The target is the sigma class glutathione S-transferase from Haliotis.

Target sequence: MPTYKLRYFNARGFGEVSRLLFALAGQEYEDVRFTQETWPAEKPNTPLGQMPVLDVDGQSFGQSSAISRFLARRFNFYGQGDIQALQVDQVLGIIQDIINSMIKAFYEKDEERKAQFMKENKEEKLPLYFGMLEKLLERNGSTCFFVGNSITLADVSVFDIYDKVKSMVDLDKFPLVKKSIDNVASNPKVKTWIEKRPQTEN

Starting minibinder: SRARRRRARARSLLRFYLWFKGIDTVEYDDDTDTFTLSNDDETKTLSSKSFRNSLSLFFPLFFEQVSDDDVDDILSLFS

The predicted pose of the binder on its target:
């Protein structure tokens, strides 16, 4: 049986989707967590000088989205066939657009433009992207699932991005997305993980 | 000046953090060494250590090297 170790900060951050996939699969792994004080010594031991890192049978891989897609494929959380995999990737693309809009505001050096981007993100882009997610759920028969009739990486990833942006999104305006998020949260394996995981701010 | 630039950067980083977290106000109590973070819905009080940890773990999410100096500069806005 493969052995797994996930190395990341003591935070949900870009490590939590992978941790949720491990929980959903019932797959044992080593959840290794670093602080800002312990990370510099670990950095040379990573393939890309970055975290997260997944070690599979002693071989190390970086890039959070590559890791989560690998786990989703291996644990059968990537849909049935190429069209459902495309639907999973479509949801991930919308989530990447959300992340990119936050990154754009974060790196903006001009204070007036930064304030404008922050306002646009909250008032226009987040409602637009969550509206797209809502529409995808409507098109999938208004089930709890973004793809097919069972949980996939799409559902886990939307659950995770909402946790990051929840202060800026009125989820009552997106009732199908809310139902999907609640369904992920109520999954017994996810619920057990959330109750037992280290409690962190991010 | 260099000092002015450092304070401006610290304020910009703090503004983004507060916006991302949905925090409207931050107040420091030097008697208890605590920060009170609040919005319309809730209020939360953190030790300076906890607030420092939150800042230190937040900024790496964007893959930018936000140094301990940046975190120190943000905390110094309240002294």
């Amino acid at each position: 049986m493969p052995t797994y170790k996930l190395r990341y900060f003591n935070a949900r951050g870009f490590g939590e989707v992978s941790r949720l996939l491990f929980a959903l699969a019932g797959q044992e792994y080593e959840d290794v967590r670093f602080t800002q004080e312990t990370w510099p010594a670990e950095k040379p031991n990573t393939p890309l000088g970055q975290m997260p890192v997944l070690d599979v049978d002693g071989q190390s891989f970086g890039q959070s989205s590559a890791i989560s897609r690998f786990l989703a494929r291996r644990f059968n959380f990537y849909g049935q066939g190429d069209i459902q995999a495309l639907q999973v990737d479509q949801v991930l693309g919308i989530i990447q657009d959300i992340i990119n809009s936050m990154i754009k505001a974060f790196y903006e050096k001009d204070e007036e433009r930064k304030a404008q981007f922050m306002k646009e993100n909250k008032e226009e882009k987040l409602p637009l992207y969550f509206g797209m997610l809502e529409k995808l759920l409507e098109r999938n028969g208004s089930t709890c699932f973004f793809v097919g009739n069972s949980i996939t990486l799409a559902d886990v990833s939307v659950f995770d991005i909402y946790d990051k942006v929840k202060s800026m999104v009125d989820l009552d305006k997106f009732p199908l997305v809310k139902k999907s998020i609640d369904n992920v949260a109520s999954n017994p394996k996810v619920k057990t993980w959330i109750e037992k995981r280290p409690q962190t701010e991010n | 000046s260099r000092a002015r630039r450092r304070r401006a950067r610290a304020r910009s980083l703090l503004r983004f953090y507060l916006w991302f977290k949905g925090i409207d106000t931050v107040e420091y109590d030097d008697d208890t060494d605590t920060f009170t973070l609040s919005n319309d819905d809730e209020t939360k009080t953190l030790s300076s250590k906890s607030f420092r940890n939150s800042l230190s773990l937040f900024f790496p999410l964007f893959f930018e090297q936000v140094s301990d100096d940046d975190v120190d500069d943000i905390l110094s806005l309240f002294s």

Nothing here was measured in an experiment: the structures and the effects on binding are all computational predictions.

The first design makes the swap p.Ser12Gln in the binder's first helix, and it is predicted to bind more weakly than the starting sequence, our initial reference. Ser12 hydrogen-bonds to the target's Glu111 and Lys114. The glutamine version cannot be placed on the target with confidence, so what becomes of those bonds is unknown.

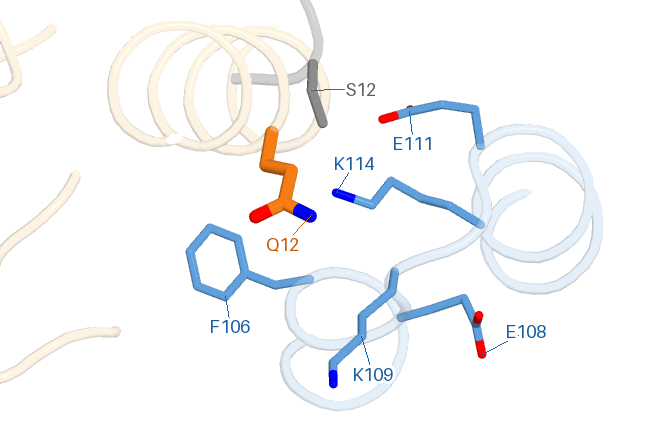
The p.Ser12Gln swap near target Glu111 and Lys114, with the old side chain in gray, the new one in orange and target residues in blue. Dashes in these pictures mark polar contacts in a single prediction; a bond that most other predictions lack is treated as absent in the text.

With p.Leu61Val, in the second helix, the binder is predicted to bind far more tightly. Leucine rests against the target's Gly13 and Phe14. Valine keeps Gly13, trades Phe14 for Phe9 and forms a backbone hydrogen bond to target Tyr8. Elsewhere, binder Arg15, Phe16 and Phe62 pick up contacts, suggesting that the shorter side chain lets the whole binder settle in better. This design becomes the reference.

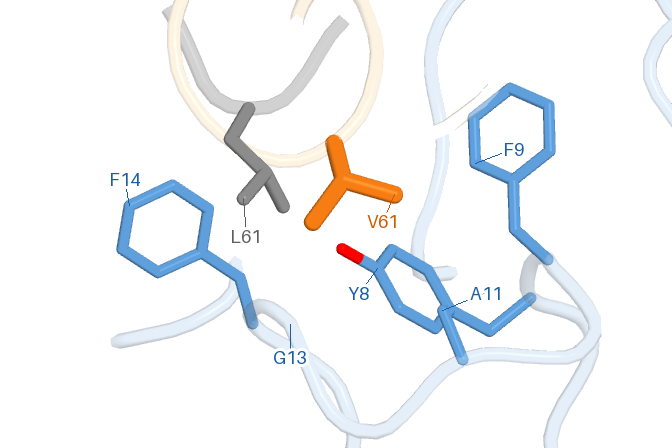
The p.Leu61Val swap among target Tyr8, Phe9, Ala11, Gly13 and Phe14.

Next comes p.Leu46Lys/p.Glu64Asp, which is more likely to bind, by the model. Neither old residue has a steady partner in the reference. Now Lys46, on the third strand, forms a salt bridge with target Glu201, while Asp64, in the loop after the second helix, hydrogen-bonds to target Tyr107 through both backbone and side chain. These gains apparently outweigh contacts lost at binder Ser12 and Phe20, though the credit cannot be divided between the swaps. Both go into the new reference.

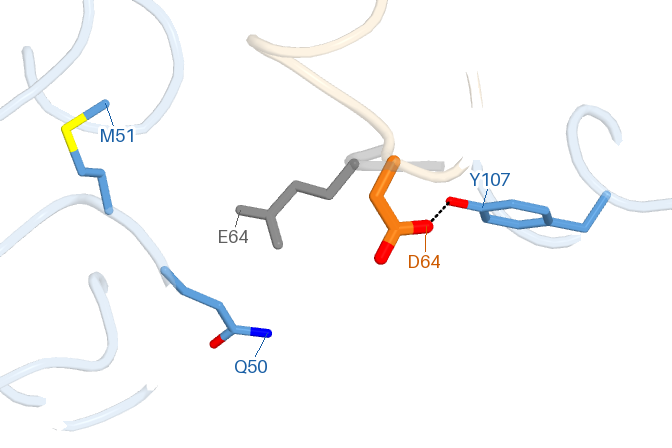
The p.Glu64Asp swap with target Gln50, Met51 and Tyr107.

Back in the first helix, p.Phe16Leu is predicted to bind far more weakly. The phenylalanine ring lies against target Ala105, Phe106, Lys114 and Met118, of which leucine reaches only Phe106. Binder Asp64 also loses its bonds to target Tyr107. Leucine is hydrophobic too, but it probably lacks the breadth to cover this patch.

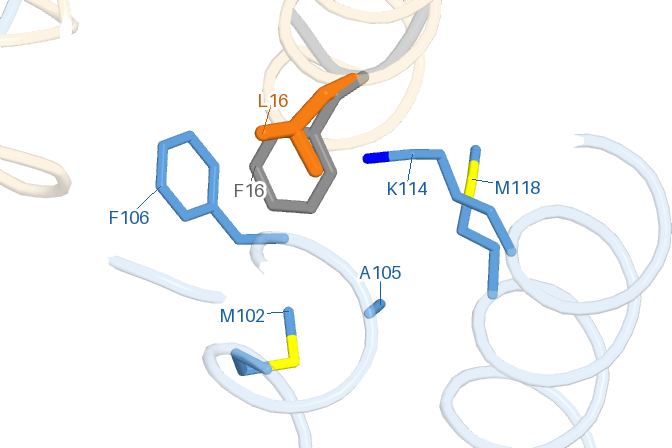
The p.Phe16Leu swap beside target Ala105, Phe106, Lys114 and Met118.

The model rates p.Ser12His as less likely to bind than the reference. Serine's hydrogen bond to target Glu111 gives way to simple packing, and histidine bonds to the backbone of target Lys109 instead. Taken with the glutamine result, this suggests that a small hydroxyl suits the spot better than a larger polar group. Ser12 stays.

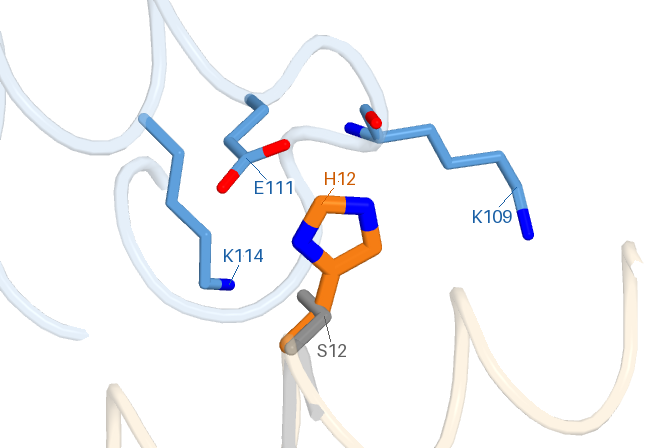
The p.Ser12His swap with target Lys109, Glu111 and Lys114.

Predicted binding also weakens with p.Val61Trp. Valine touches target Phe9 and Ala11 and has its backbone bond to Tyr8; tryptophan gives these up for target Phe14. Next door, binder Phe62 loses target Gly13, Lys164 and Asn202. Both leucine and tryptophan trail valine here, so bulk at this position seems to interfere with how the helix sits.

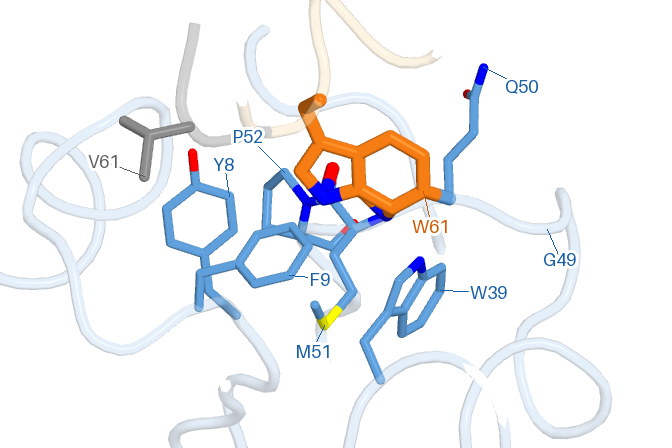
The p.Val61Trp swap, with the old binder laid onto the new pose, near target Tyr8, Phe9, Trp39 and Met51.

The first-helix pair p.Trp19Met/p.Lys21Asn is far less likely to bind, by the model. Trp19 spreads across target Met102, Met118, Asn121 and Met168, whereas methionine keeps only Met118. Lys21 hydrogen-bonds to target Asn202 and the backbone of Glu201, while the shorter asparagine merely grazes Ser167 and Asn202. Binder Val61 loses contacts too. Lost packing, lost hydrogen bonds or both could be responsible, and neither swap is kept.

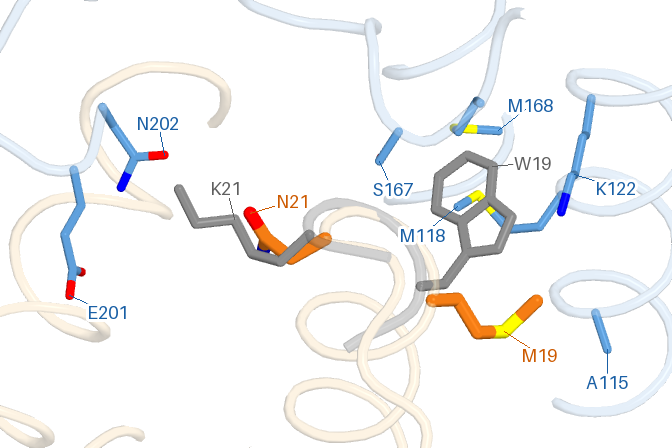
The p.Trp19Met/p.Lys21Asn swaps with target Met118, Ser167, Met168, Glu201 and Asn202.

Another pair on that helix, p.Arg15Asp/p.Phe16Trp, is predicted to bind much more weakly. Arg15 forms a salt bridge with target Glu111 and a hydrogen bond to its backbone. Aspartate, short and oppositely charged, makes neither and only brushes target Met118. Trp16 keeps most of phenylalanine's target partners, exchanging Lys114 for Met102. The charge reversal is the more obvious suspect, but this design cannot separate it from the larger ring.

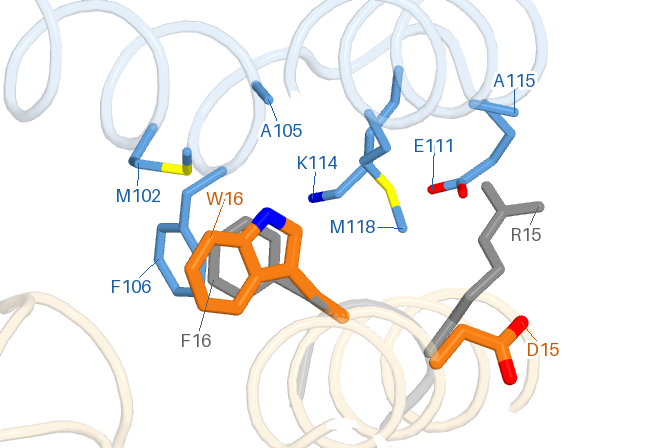
The p.Arg15Asp/p.Phe16Trp swaps with target Met102, Phe106, Glu111, Lys114 and Met118.

At the end of the second helix, p.Phe62Leu makes binding less likely, by the model. Phe62 spans target Gly13, Phe14, Lys164 and Asn202, while leucine holds just Phe14 and Lys164. Binder Asp64 also drops its side-chain bond to target Tyr107. The ring probably helps by bridging separate stretches of the target chain, and the reference keeps it.

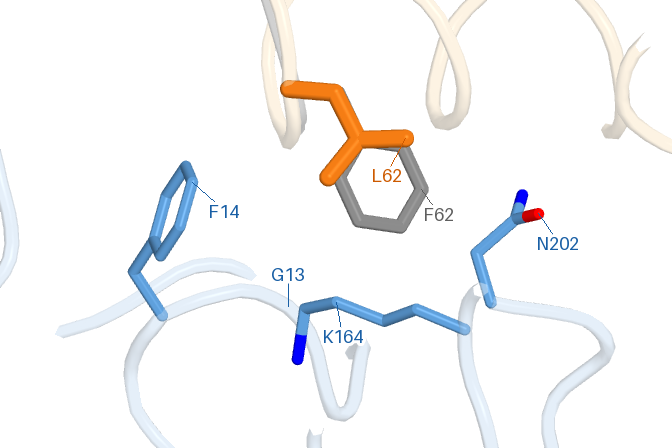
The p.Phe62Leu swap among target Gly13, Phe14, Lys164 and Asn202.

One residue along, in the loop, p.Phe63Leu is predicted to bind far more weakly. Phe63 sits against the target's aromatic Phe106 and Tyr107, and leucine retains only Tyr107. The effect spreads: binder Val61 loses its bond to target Tyr8, and binder Phe62 comes away from Gly13 and Phe14. A ring here may both fit the aromatic patch and steady the neighboring helix.

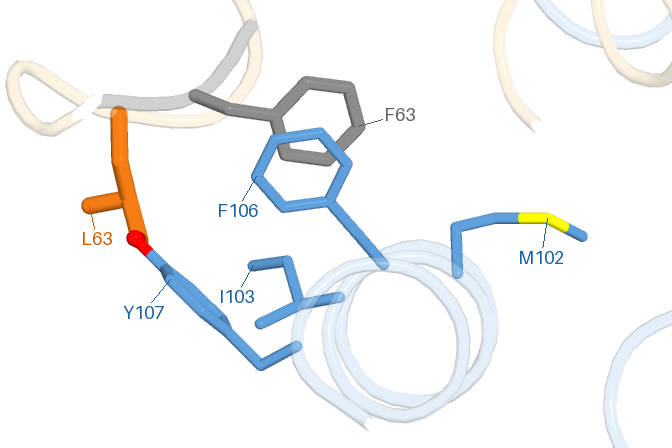
The p.Phe63Leu swap with target Met102, Ile103, Phe106 and Tyr107.

The design with p.Pro60Ala, in the second helix, is predicted to bind more tightly. Proline only skims target Phe9 and Gln36, whereas alanine nestles against Phe9. Binder Ser12 regains its bond to target Lys114, and binder Phe20 and Phe58 add contacts, although Val61 loses its backbone bond to target Tyr8. Proline cannot donate a backbone hydrogen bond and tends to distort helices, so alanine may also give a more regular helix. This is the new reference.

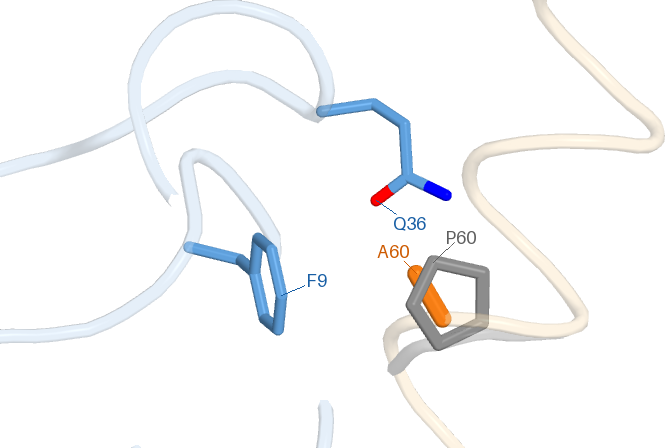
The p.Pro60Ala swap beside target Phe9 and Gln36.

Against that reference, p.Phe16Arg is much less likely to bind, by the model. Arginine still touches target Phe106 and adds a hydrogen bond to its backbone, but it gives up the packing with Ala105, Lys114 and Met118 and brings a positive charge close to that same lysine. Binder Leu13, Phe20 and Asp64 lose contacts as well. As with leucine, poor coverage of the patch is a likely cause, perhaps made worse by repulsion.

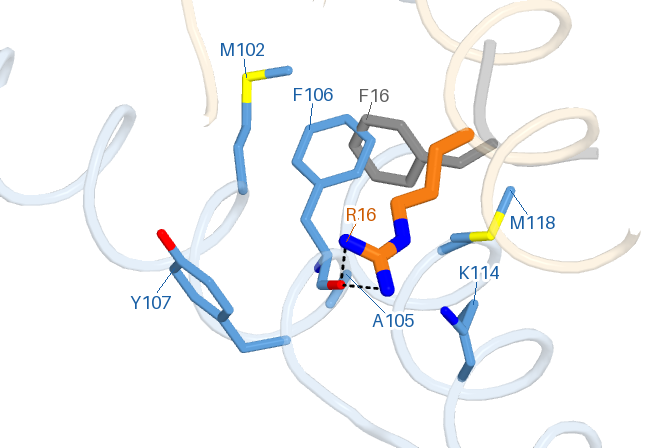
The p.Phe16Arg swap with target Ala105, Phe106, Lys114 and Met118.

For p.Phe20Tyr/p.Lys21Phe, at the end of the first helix, the prediction is weaker binding. Tyrosine keeps phenylalanine's contacts with target Met102, Lys164 and Ser167 and adds a hydrogen bond to the Lys164 backbone, but loses Met168. Phe21 has no side-chain donor to replace lysine's bonds to target Glu201 and Asn202, and hardly meets the surface. Those missing bonds are a plausible cause, though neither swap is tested alone.

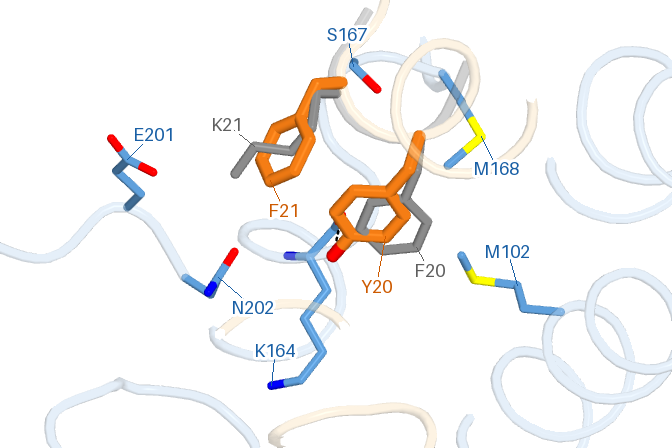
The p.Phe20Tyr/p.Lys21Phe swaps with target Met102, Lys164, Ser167, Met168, Glu201 and Asn202.

In the second helix, p.Phe58Leu is predicted to bind far more weakly. Both side chains lie against target Asn202, and the only contact lost is between binder Phe20 and target Lys164. The contacts do not explain so large a drop.

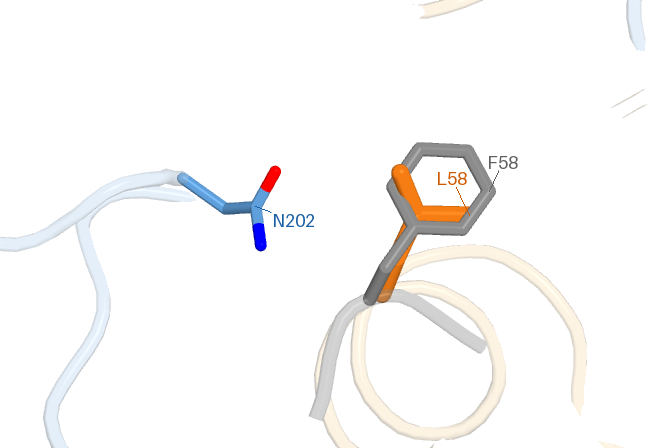
The p.Phe58Leu swap next to target Asn202.

With p.Phe20Trp, the binder is about as likely to bind as the reference, by the model. Tryptophan preserves the packing with target Met102 and Met168 and the backbone bond to Ser167, and replaces packing against Lys164 with a hydrogen bond to its backbone. The trade appears to be even, and the reference keeps Phe20.

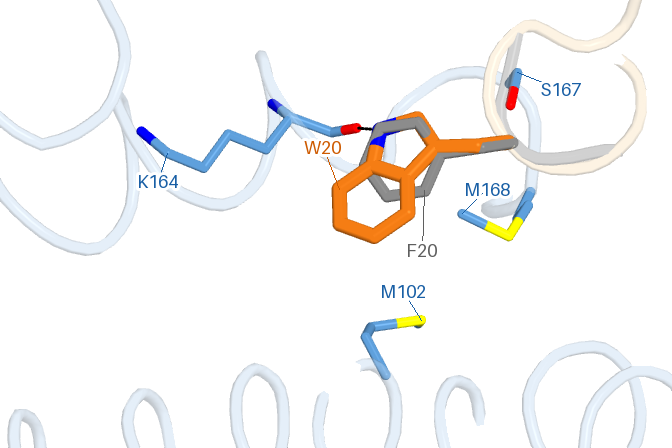
The p.Phe20Trp swap among target Met102, Lys164, Ser167 and Met168.

The best design overall carries p.Leu46Lys/p.Pro60Ala/p.Leu61Val/p.Glu64Asp. It is predicted to bind far more tightly than the starting minibinder, and its interface is modelled with confidence.

Final sequence: SRARRRRARARSLLRFYLWFKGIDTVEYDDDTDTFTLSNDDETKTKSSKSFRNSLSLFFAVFFDQVSDDDVDDILSLFS

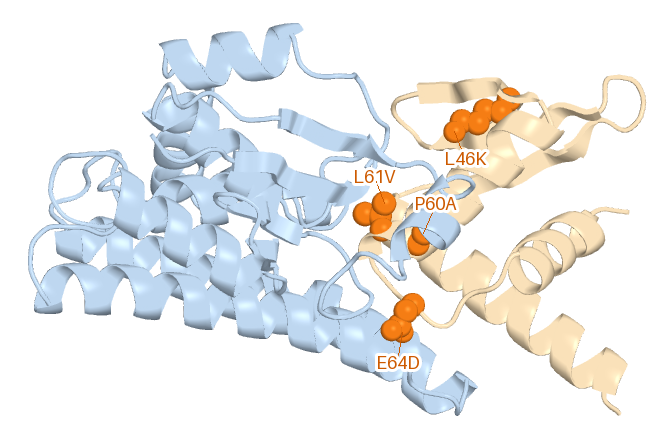
The final complex, with the target in pale blue, the binder in pale orange and the side chains that differ from the start as orange spheres.

What the predictions favor against this target is a broad aromatic face. Binder Phe16 and Phe63 meet the surface around target Phe106, Trp19 and Phe20 cover a methionine-rich patch, and Phe58 and Phe62 lie by target Asn202. Phenylalanine is preferred to leucine at binder positions 16, 58, 62 and 63, while position 20 accepts tryptophan about equally well. Near target Phe9 the preference turns to compact residues, with alanine at binder position 60 and valine at 61.

Around that core, the predictions favor polar groups matched to their partners: a small Ser12 and a positive Arg15 by target Glu111, Lys21 and Lys46 toward target Glu201, and Asp64 at target Tyr107. Apart from Ser12, the support for these comes from paired swaps and is less certain. The changes to avoid, by the model, are trimming the core rings, adding bulk at binder position 12 or 61, putting proline at 60, and placing a positive charge at 16 beside the target's Lys114.